The target is a single-stranded DNA-binding protein from Bacteroidota. The site is a surface of strands and loops, where target Tyr12, Val48 and Trp50 offer nonpolar contact and Glu43, Lys44, Glu46 and Lys66 supply charge.

Target sequence: MYNLNRYSFTGYIGNAKSVESENPFTSVSVAVDESYTNPTNQEKVERVKWVEVQLKGTEQLPYLTKGRHVLVEGRPVADAYLDGEGKATAKLIVKSAAVTYLDKKPELQEA

Starting binder, a helical minibinder of 79 residues: MFEEMSDDELIFVAYAFVEFAAKEPEVDEGGAYLLREARREVRRRRRRASGSLRRRFSRVLRRIERQLARYERLRRARQ

Computed backbone of the complex, before any changes:
């Protein structure tokens, strides 16, 4: 039996880093627009949701530059951890993600 | 580039980078560059805006300037 458990969204890359280990992966923060209109005064309220995105391997890291517009699809996971005050906190992570770049081109710099 | 973004997109992206910068204990040069580019484009569009859009541009501009000023203080503290 096959079940679908996928989360898809667009957003803008904040930061990306490699995590080196036996199973290396790339951790990317992505800003997702959750702005809304305040029903009381009809003014738009900017609201950012940050999502951690994990790609297998590290090959994509040079292309995951800050500010790029991307489509993300992957497996959503709620992860729990203790913050700096010892308080249990939940975090949304999207694992085994695929990223599609919505802007024109990756930027690579040569010497 | 910020010039090709809609007004809503620019404002959102600027807020996102303001939030990111606010959490960094040290200067993020890539983030600082993007905030300066956003400041330039927000200032340009604000001059032509009115009403609620102008207020939205003004709010995000103040946030951008606060973070850039914080980064400048951090740079000076590093000698």
């Amino acid at each position: 039996m096959y079940n679908l458990n996928r989360y898809s969204f667009t957003g803008y890359i904040g930061n990306a880093k490699s995590v080196e280990s036996e199973n290396p992966f790339t951790s990317v923060s992505v800003a997702v627009d959750e702005s809304y209109t305040n029903p009381t005064n009809q003014e738009k309220v900017e609201r950012v949701k940050w999502v951690e995105v994990q790609l297998k391997g590290t090959e994509q890291l040079p292309y995951l530059t800050k500010g790029r517009h991307v489509l993300v699809e992957g497996r959503p996971v709620a992860d729990a951890y203790l913050d700096g005050e010892g308080k249990a906190t939940a975090k949304l992570i999207v694992k085994s993600a695929a990223v599609t770049y919505l802007d024109k081109k990756p930027e690579l710099q040569e010497a | 580039m910020f010039e090709e973004m809609s007004d809503d997109e620019l404002i959102f992206v600027a807020y996102a980078f303001v939030e990111f910068a606010a959490k960094e204990p040290e200067v993020d040069e890539g983030g600082a560059y993007l905030l300066r580019e956003a400041r330039r484009e927000v200032r340009r569009r604000r001059r032509r805006a009115s009403g609620s859009l102008r207020r939205r541009f003004s709010r995000v501009l103040r946030r951008i300037e606060r973070q850039l000023a914080r980064y400048e203080r951090l740079r000076r503290a590093r000698q």

Every structure and binding outcome here is computed, and none is measured. Each step makes substitutions in the binder's parent sequence, the best design so far.

## Step 1: positions 11 and 59

The substitutions are p.Ile11Val and p.Arg59Lys. Ile11 rests against target Glu46, and Arg59 grazes target Glu43 and Lys44. With the parent sequence as baseline, predicted affinity is about level, and the parent stays. Val11 keeps its contact while Lys59 has no steady partner, so these conservative changes seem to cost little.

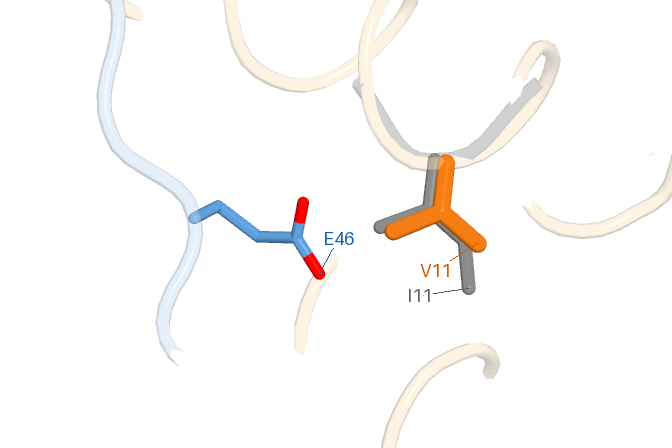
p.Ile11Val beside target Glu46, with the old side chain gray, the new one orange and the target blue. Throughout, dashed lines are the polar contacts of just the one model drawn; the text follows the consensus of the predictions, so the two can differ.

## Step 2: positions 13, 16 and 59

Next come p.Val13Ile, p.Ala16Leu and p.Arg59Trp. Val13 meets target Tyr12, Ala16 meets target Val48 and Trp50, and Arg59 lies at the margin. Computed binding is far weaker, and the parent stays. No reliable bound arrangement emerges. Larger side chains may crowd the interface, though none is tested alone.

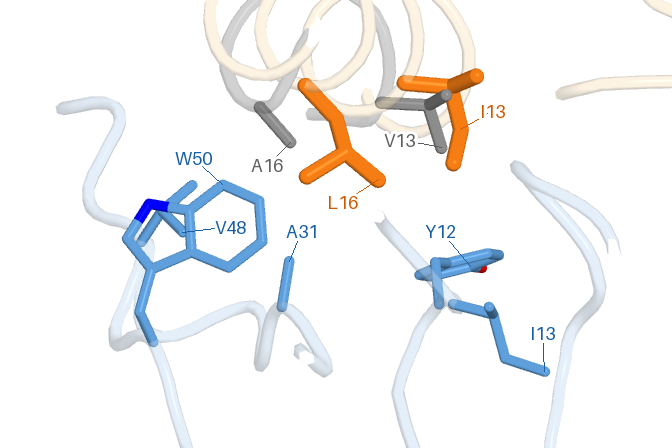
p.Ala16Leu and p.Val13Ile with target Tyr12, Val48 and Trp50.

## Step 3: positions 30 and 31

In helix 2, p.Gly30Glu and p.Gly31Thr replace two glycines that brush target Lys66. The modelled interface improves, and this design becomes the parent sequence. Glu30 now lies against Lys66, while Thr31 remains peripheral. An acid near lysine may help, as may replacing flexible glycines in a helix.

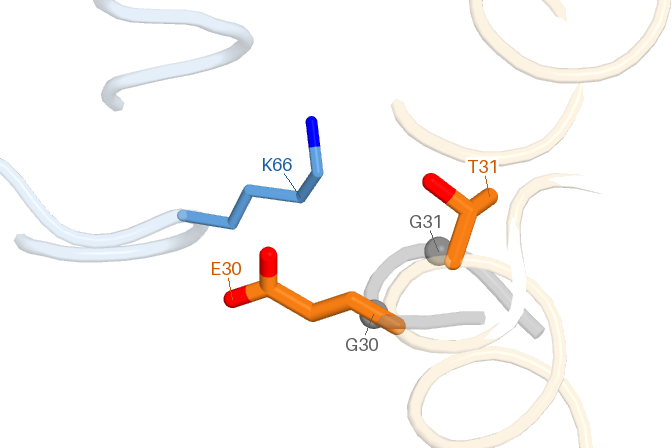
p.Gly30Glu and p.Gly31Thr beside target Lys66.

## Step 4: positions 9, 30 and 56

This step combines p.Glu9Arg, p.Glu30Arg and p.Arg56Lys. Glu9 hydrogen-bonds to target Tyr12, Glu30 touches target Lys66, and Arg56 contacts target Lys44 and forms a salt bridge with target Glu46. The set appears highly detrimental to predicted binding and is dropped. The binder's placement becomes uncertain. Two charge reversals, one facing a lysine, could contribute.

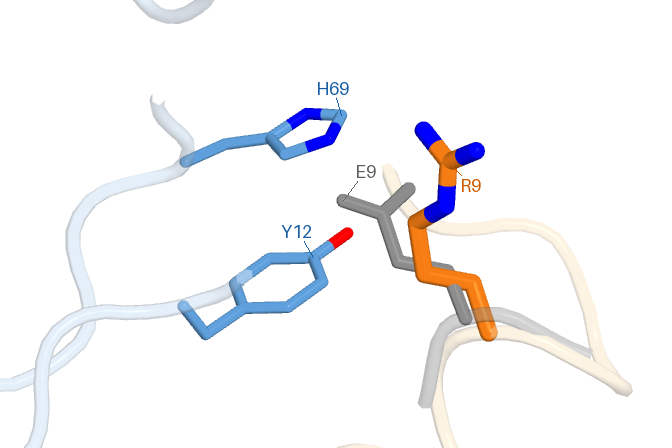
p.Glu9Arg with target Tyr12 and His69.

## Step 5: positions 4 and 56

Here p.Glu4Arg accompanies p.Arg56Lys. Glu4 forms a salt bridge with target Lys104, and Arg56 with target Glu46. The pair underperforms the parent sequence in prediction and is discarded. Both bridges disappear, as do those from binder Asp8 to target Lys44 and binder Arg55 to target Glu43. Arg4 may repel Lys104, and lysine may not reproduce the reach of Arg56.

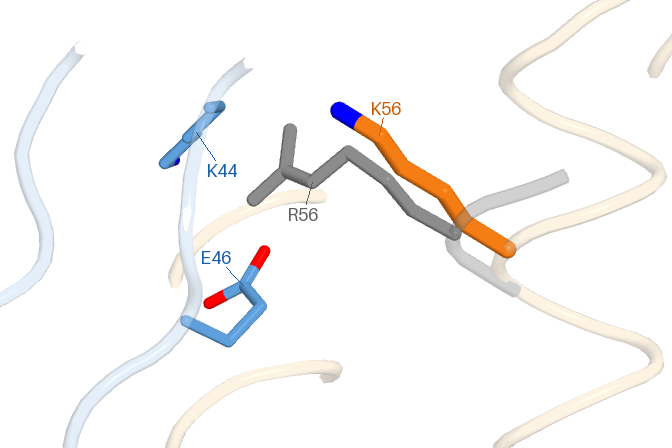
p.Arg56Lys with target Lys44 and Glu46.

## Step 6: positions 4 and 19

Two acids are shortened by p.Glu4Asp and p.Glu19Asp. Glu4 pairs with target Lys104, while Glu19 touches target Val48 and hydrogen-bonds to target Trp50. Expected affinity stays near baseline, and the parent is kept. Both polar interactions survive, although Asp19 leaves Val48 and binder Ala16 leaves Trp50. The carboxylate seems to matter more than side-chain length.

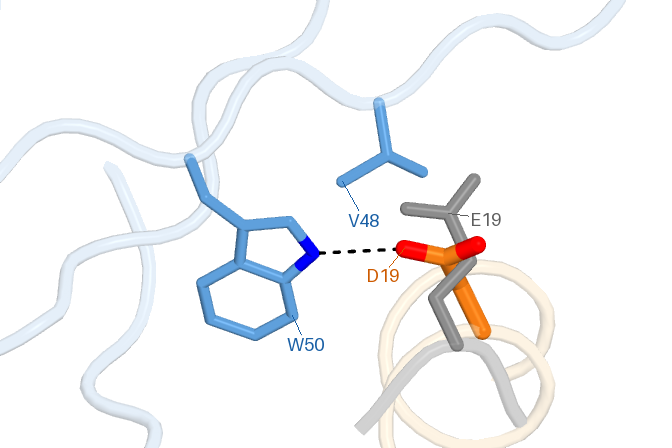
p.Glu19Asp with target Val48 and Trp50.

## Step 7: positions 15, 34 and 59

The substitutions are p.Tyr15Lys, p.Leu34Met and p.Arg59Leu. Tyr15 lies against target Glu46 and Leu34 against target Lys66; in the current parent, Arg59 forms a salt bridge with target Glu43. Computed binding is weaker, so the parent stands. Lys15 gains a hydrogen bond to the Glu46 backbone and contact with target Val48, but Met34 loosens and Leu59 disengages. Those losses may outweigh the gain.

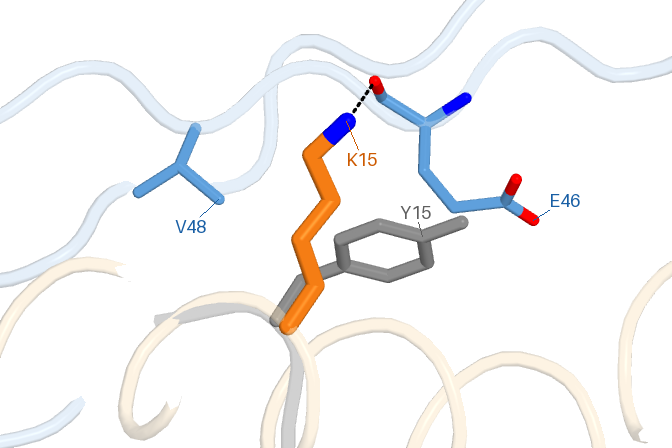
p.Tyr15Lys with target Glu46 and Val48.

## Step 8: positions 13 and 15

In helix 1, p.Val13Ala and p.Tyr15Arg alter residues that touch target Tyr12 and Glu46, respectively. The predicted interface is much poorer, and neither is kept. The model finds no dependable placement. Alanine may leave Tyr12 poorly covered, but the pair does not separate the two effects.

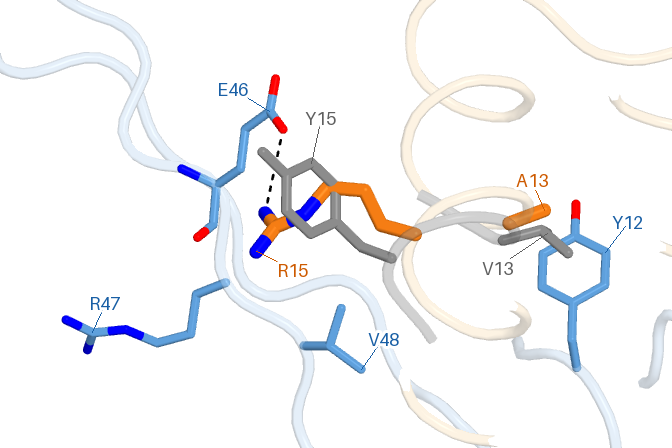
p.Tyr15Arg and p.Val13Ala with target Tyr12, Glu46 and Val48.

## Step 9: positions 4 and 30

With p.Glu4Ser and p.Glu30Leu, the binder gives up acids that contact target Lys104 and Lys66. The pair appears strongly unfavorable for modelled binding and is set aside. Ser4 has no lasting contact, while Leu30 still touches Lys66. Contact alone may therefore be no replacement for negative charge near these lysines.

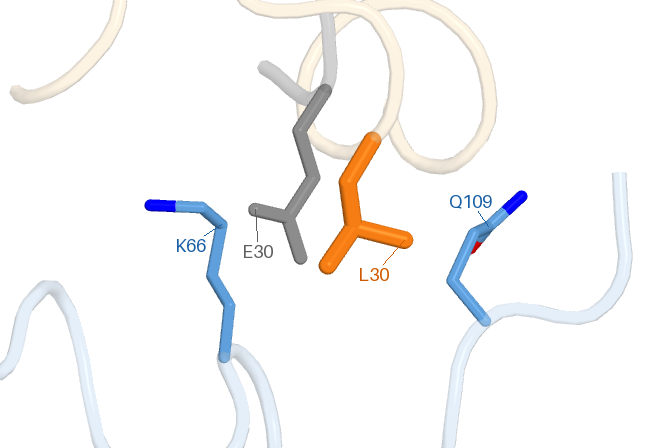
p.Glu30Leu with target Lys66 and Gln109.

## Step 10: positions 16, 17 and 23

This step joins p.Ala16Trp, p.Phe17Asn and p.Lys23Ile. Ala16 sits against target Trp50, which Lys23 just reaches, and Phe17 covers target Lys66 and Gly67. In prediction the set falls far short of the parent sequence, which remains. No convincing complex forms. Tryptophan may not fit at 16, and asparagine removes a broad nonpolar surface at 17.

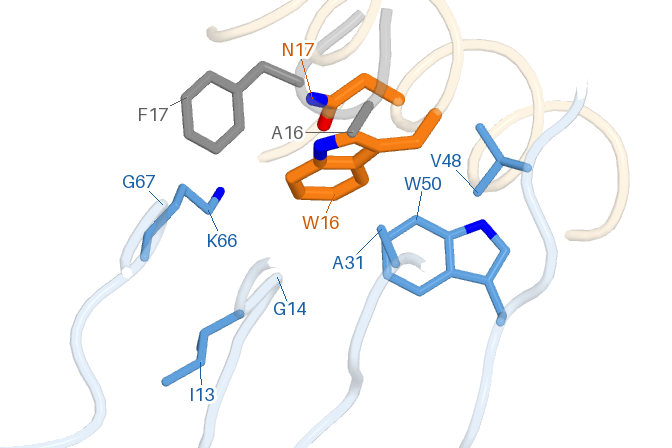
p.Ala16Trp and p.Phe17Asn with target Val48, Trp50, Lys66 and Gly67.

## Step 11: positions 15, 16 and 28

Next are p.Tyr15Glu, p.Ala16Leu and p.Asp28Glu. Tyr15 touches target Glu46, Ala16 touches target Trp50, and Asp28 forms a salt bridge with target Lys66. Predicted affinity drops far below baseline, and the parent stays. The binding mode is unresolved. Glu15 could repel Glu46, and added bulk at 16 is again a suspect.

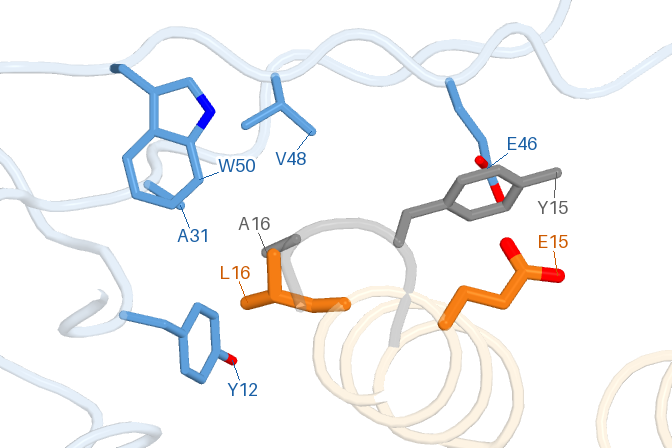
p.Ala16Leu and p.Tyr15Glu with target Glu46, Val48 and Trp50.

## Step 12: positions 15, 20 and 23

The substitutions are p.Tyr15Arg, p.Phe20Leu and p.Lys23Met. Tyr15 contacts target Glu46, Phe20 contacts target Asn15 and Lys66, and Lys23 skims target Trp50. Computed binding is tighter, making this the parent sequence.

Leu20 adds target Gly14 and Trp50 to its contacts, Met23 settles against Trp50, and binder Glu24 hydrogen-bonds to target Asn15. Arg15 only grazes target Glu46 and Val48. Better nonpolar coverage of Trp50 is a plausible reason. Since Arg15 is tolerated here, suspicion in step 8 shifts toward Ala13.

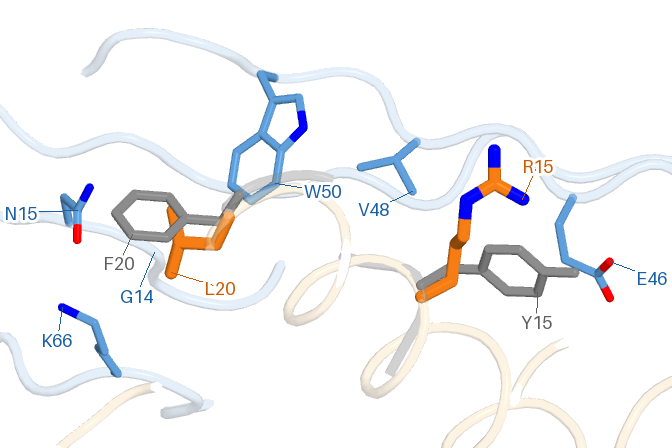
p.Phe20Leu and p.Tyr15Arg with target Gly14, Asn15, Glu46 and Trp50.

## Step 13: positions 16 and 19

Here p.Ala16Tyr joins p.Glu19Leu. Both original residues touch target Trp50; Glu19 also hydrogen-bonds to it and meets target Val48. The modelled interface is much worse, and the parent is retained. No trustworthy arrangement is found. Tyrosine may be too large, and leucine's side chain cannot make the hydrogen bond.

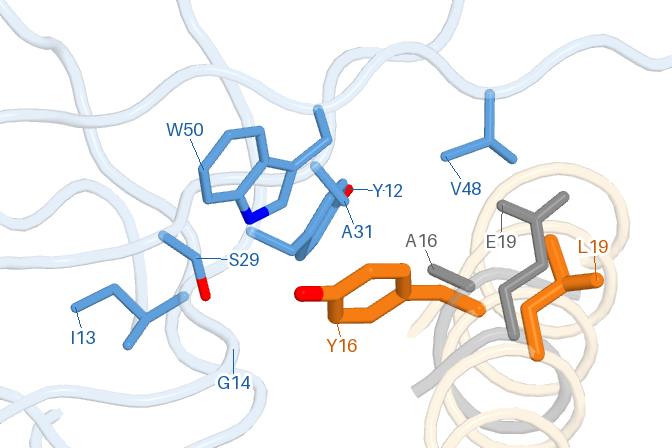
p.Ala16Tyr and p.Glu19Leu with target Ala31, Val48 and Trp50.

## Step 14: positions 21 and 36

The pair p.Ala21Gly and p.Arg36Leu changes residues in helices 1 and 2 that have no steady target partner. It appears beneficial to predicted binding and enters the parent sequence. Neither new residue engages the target, so contacts do not explain the gain. An effect on the binder's own fold is possible.

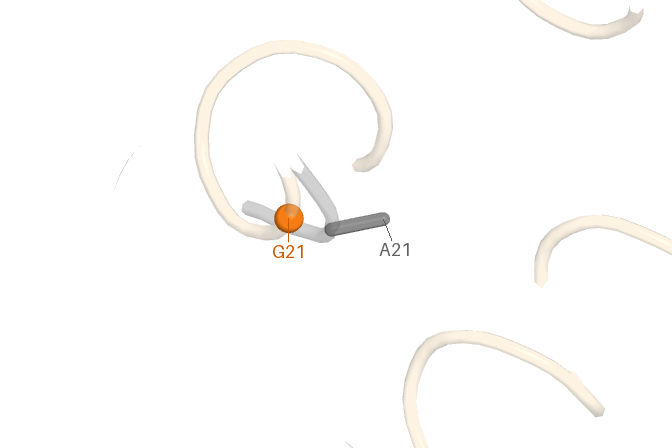
p.Ala21Gly, with no target residue near enough to draw.

## Step 15: positions 16 and 30

This step pairs p.Ala16Ser with p.Glu30Phe. Ala16 now meets target Val48 and Trp50, and Glu30 meets target Lys66. By computation the pair trails the parent sequence widely and is dropped. Ser16 keeps only Trp50, Phe30 still touches Lys66, and binder Thr31 gains a hydrogen bond to Lys66. A hydroxyl in a nonpolar spot, the lost negative charge, or both may be responsible.

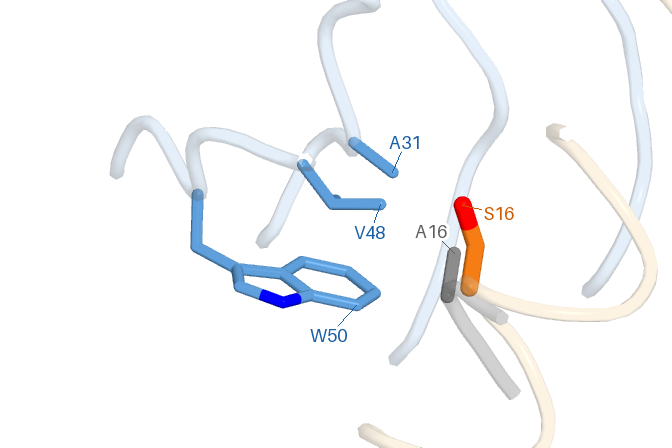
p.Ala16Ser with target Ala31, Val48 and Trp50.

## Step 16: positions 11 and 59

The substitutions are p.Ile11Met and p.Arg59Glu. Ile11 rests on target Glu46, and Arg59 now hydrogen-bonds to the backbone of target Lys44. Predicted affinity falls below baseline, and the parent stays. Both new residues disengage. Binder Arg15 gains contact with Glu46, but binder Ala16 leaves target Val48 and binder Arg55 loses its bridge to target Glu43. An acid at 59 may suit this partly acidic region poorly.

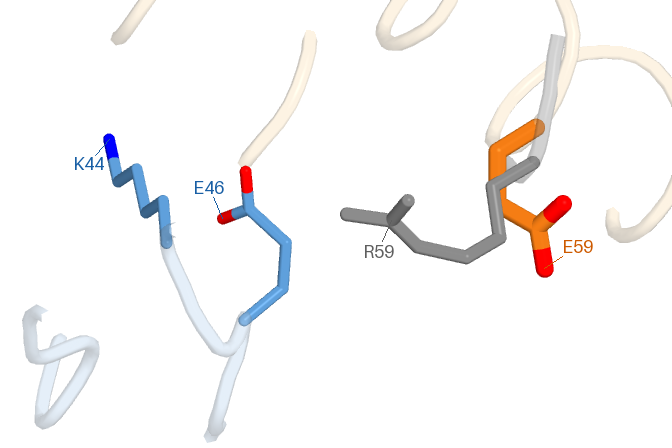
p.Arg59Glu with target Lys44 and Glu46.

## What the target favors

The best design comes from step 14 and carries p.Tyr15Arg, p.Phe20Leu, p.Ala21Gly, p.Lys23Met, p.Gly30Glu, p.Gly31Thr and p.Arg36Leu. Its interface is modelled with confidence, and it is predicted to bind far better than the starting binder.

Final binder: MFEEMSDDELIFVARAFVELGAMEPEVDEETAYLLLEARREVRRRRRRASGSLRRRFSRVLRRIERQLARYERLRRARQ

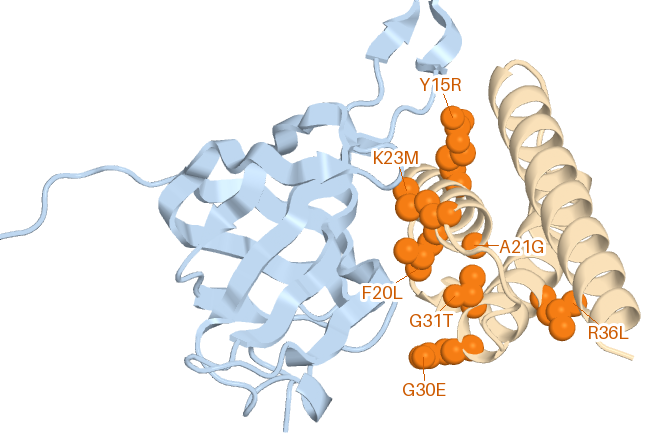
The final complex, with the target pale blue, the binder pale orange and side chains that differ from the start as orange spheres.

The predictions favor a closely fitted, largely nonpolar face on helix 1. Binder Phe12, never varied, spans target Tyr12, Ala31, Val32, Asp33 and Val48. Binder Val13 meets target Tyr12, which also hydrogen-bonds to binder Glu9. Target Trp50 is best served by a small Ala16, aliphatic Leu20 and Met23, and an acid at 19 in the binder.

Around this core, the models favor complementary charge. Target Lys66 takes the binder's acidic Asp28 and Glu30 alongside nonpolar Phe17 and Leu34. Binder Asp8, Arg55 and Arg56 pair with target Lys44, Glu43 and Glu46, respectively, while Ile11 and Arg59 support that edge.

The predictions argue against bulk or polarity at binder position 16, resizing Val13, removing the acids at 4 or 30, and replacing Arg56, although the contact from Glu4 is not evident in the final model. Because substitutions always come in groups, each single-position preference remains an inference.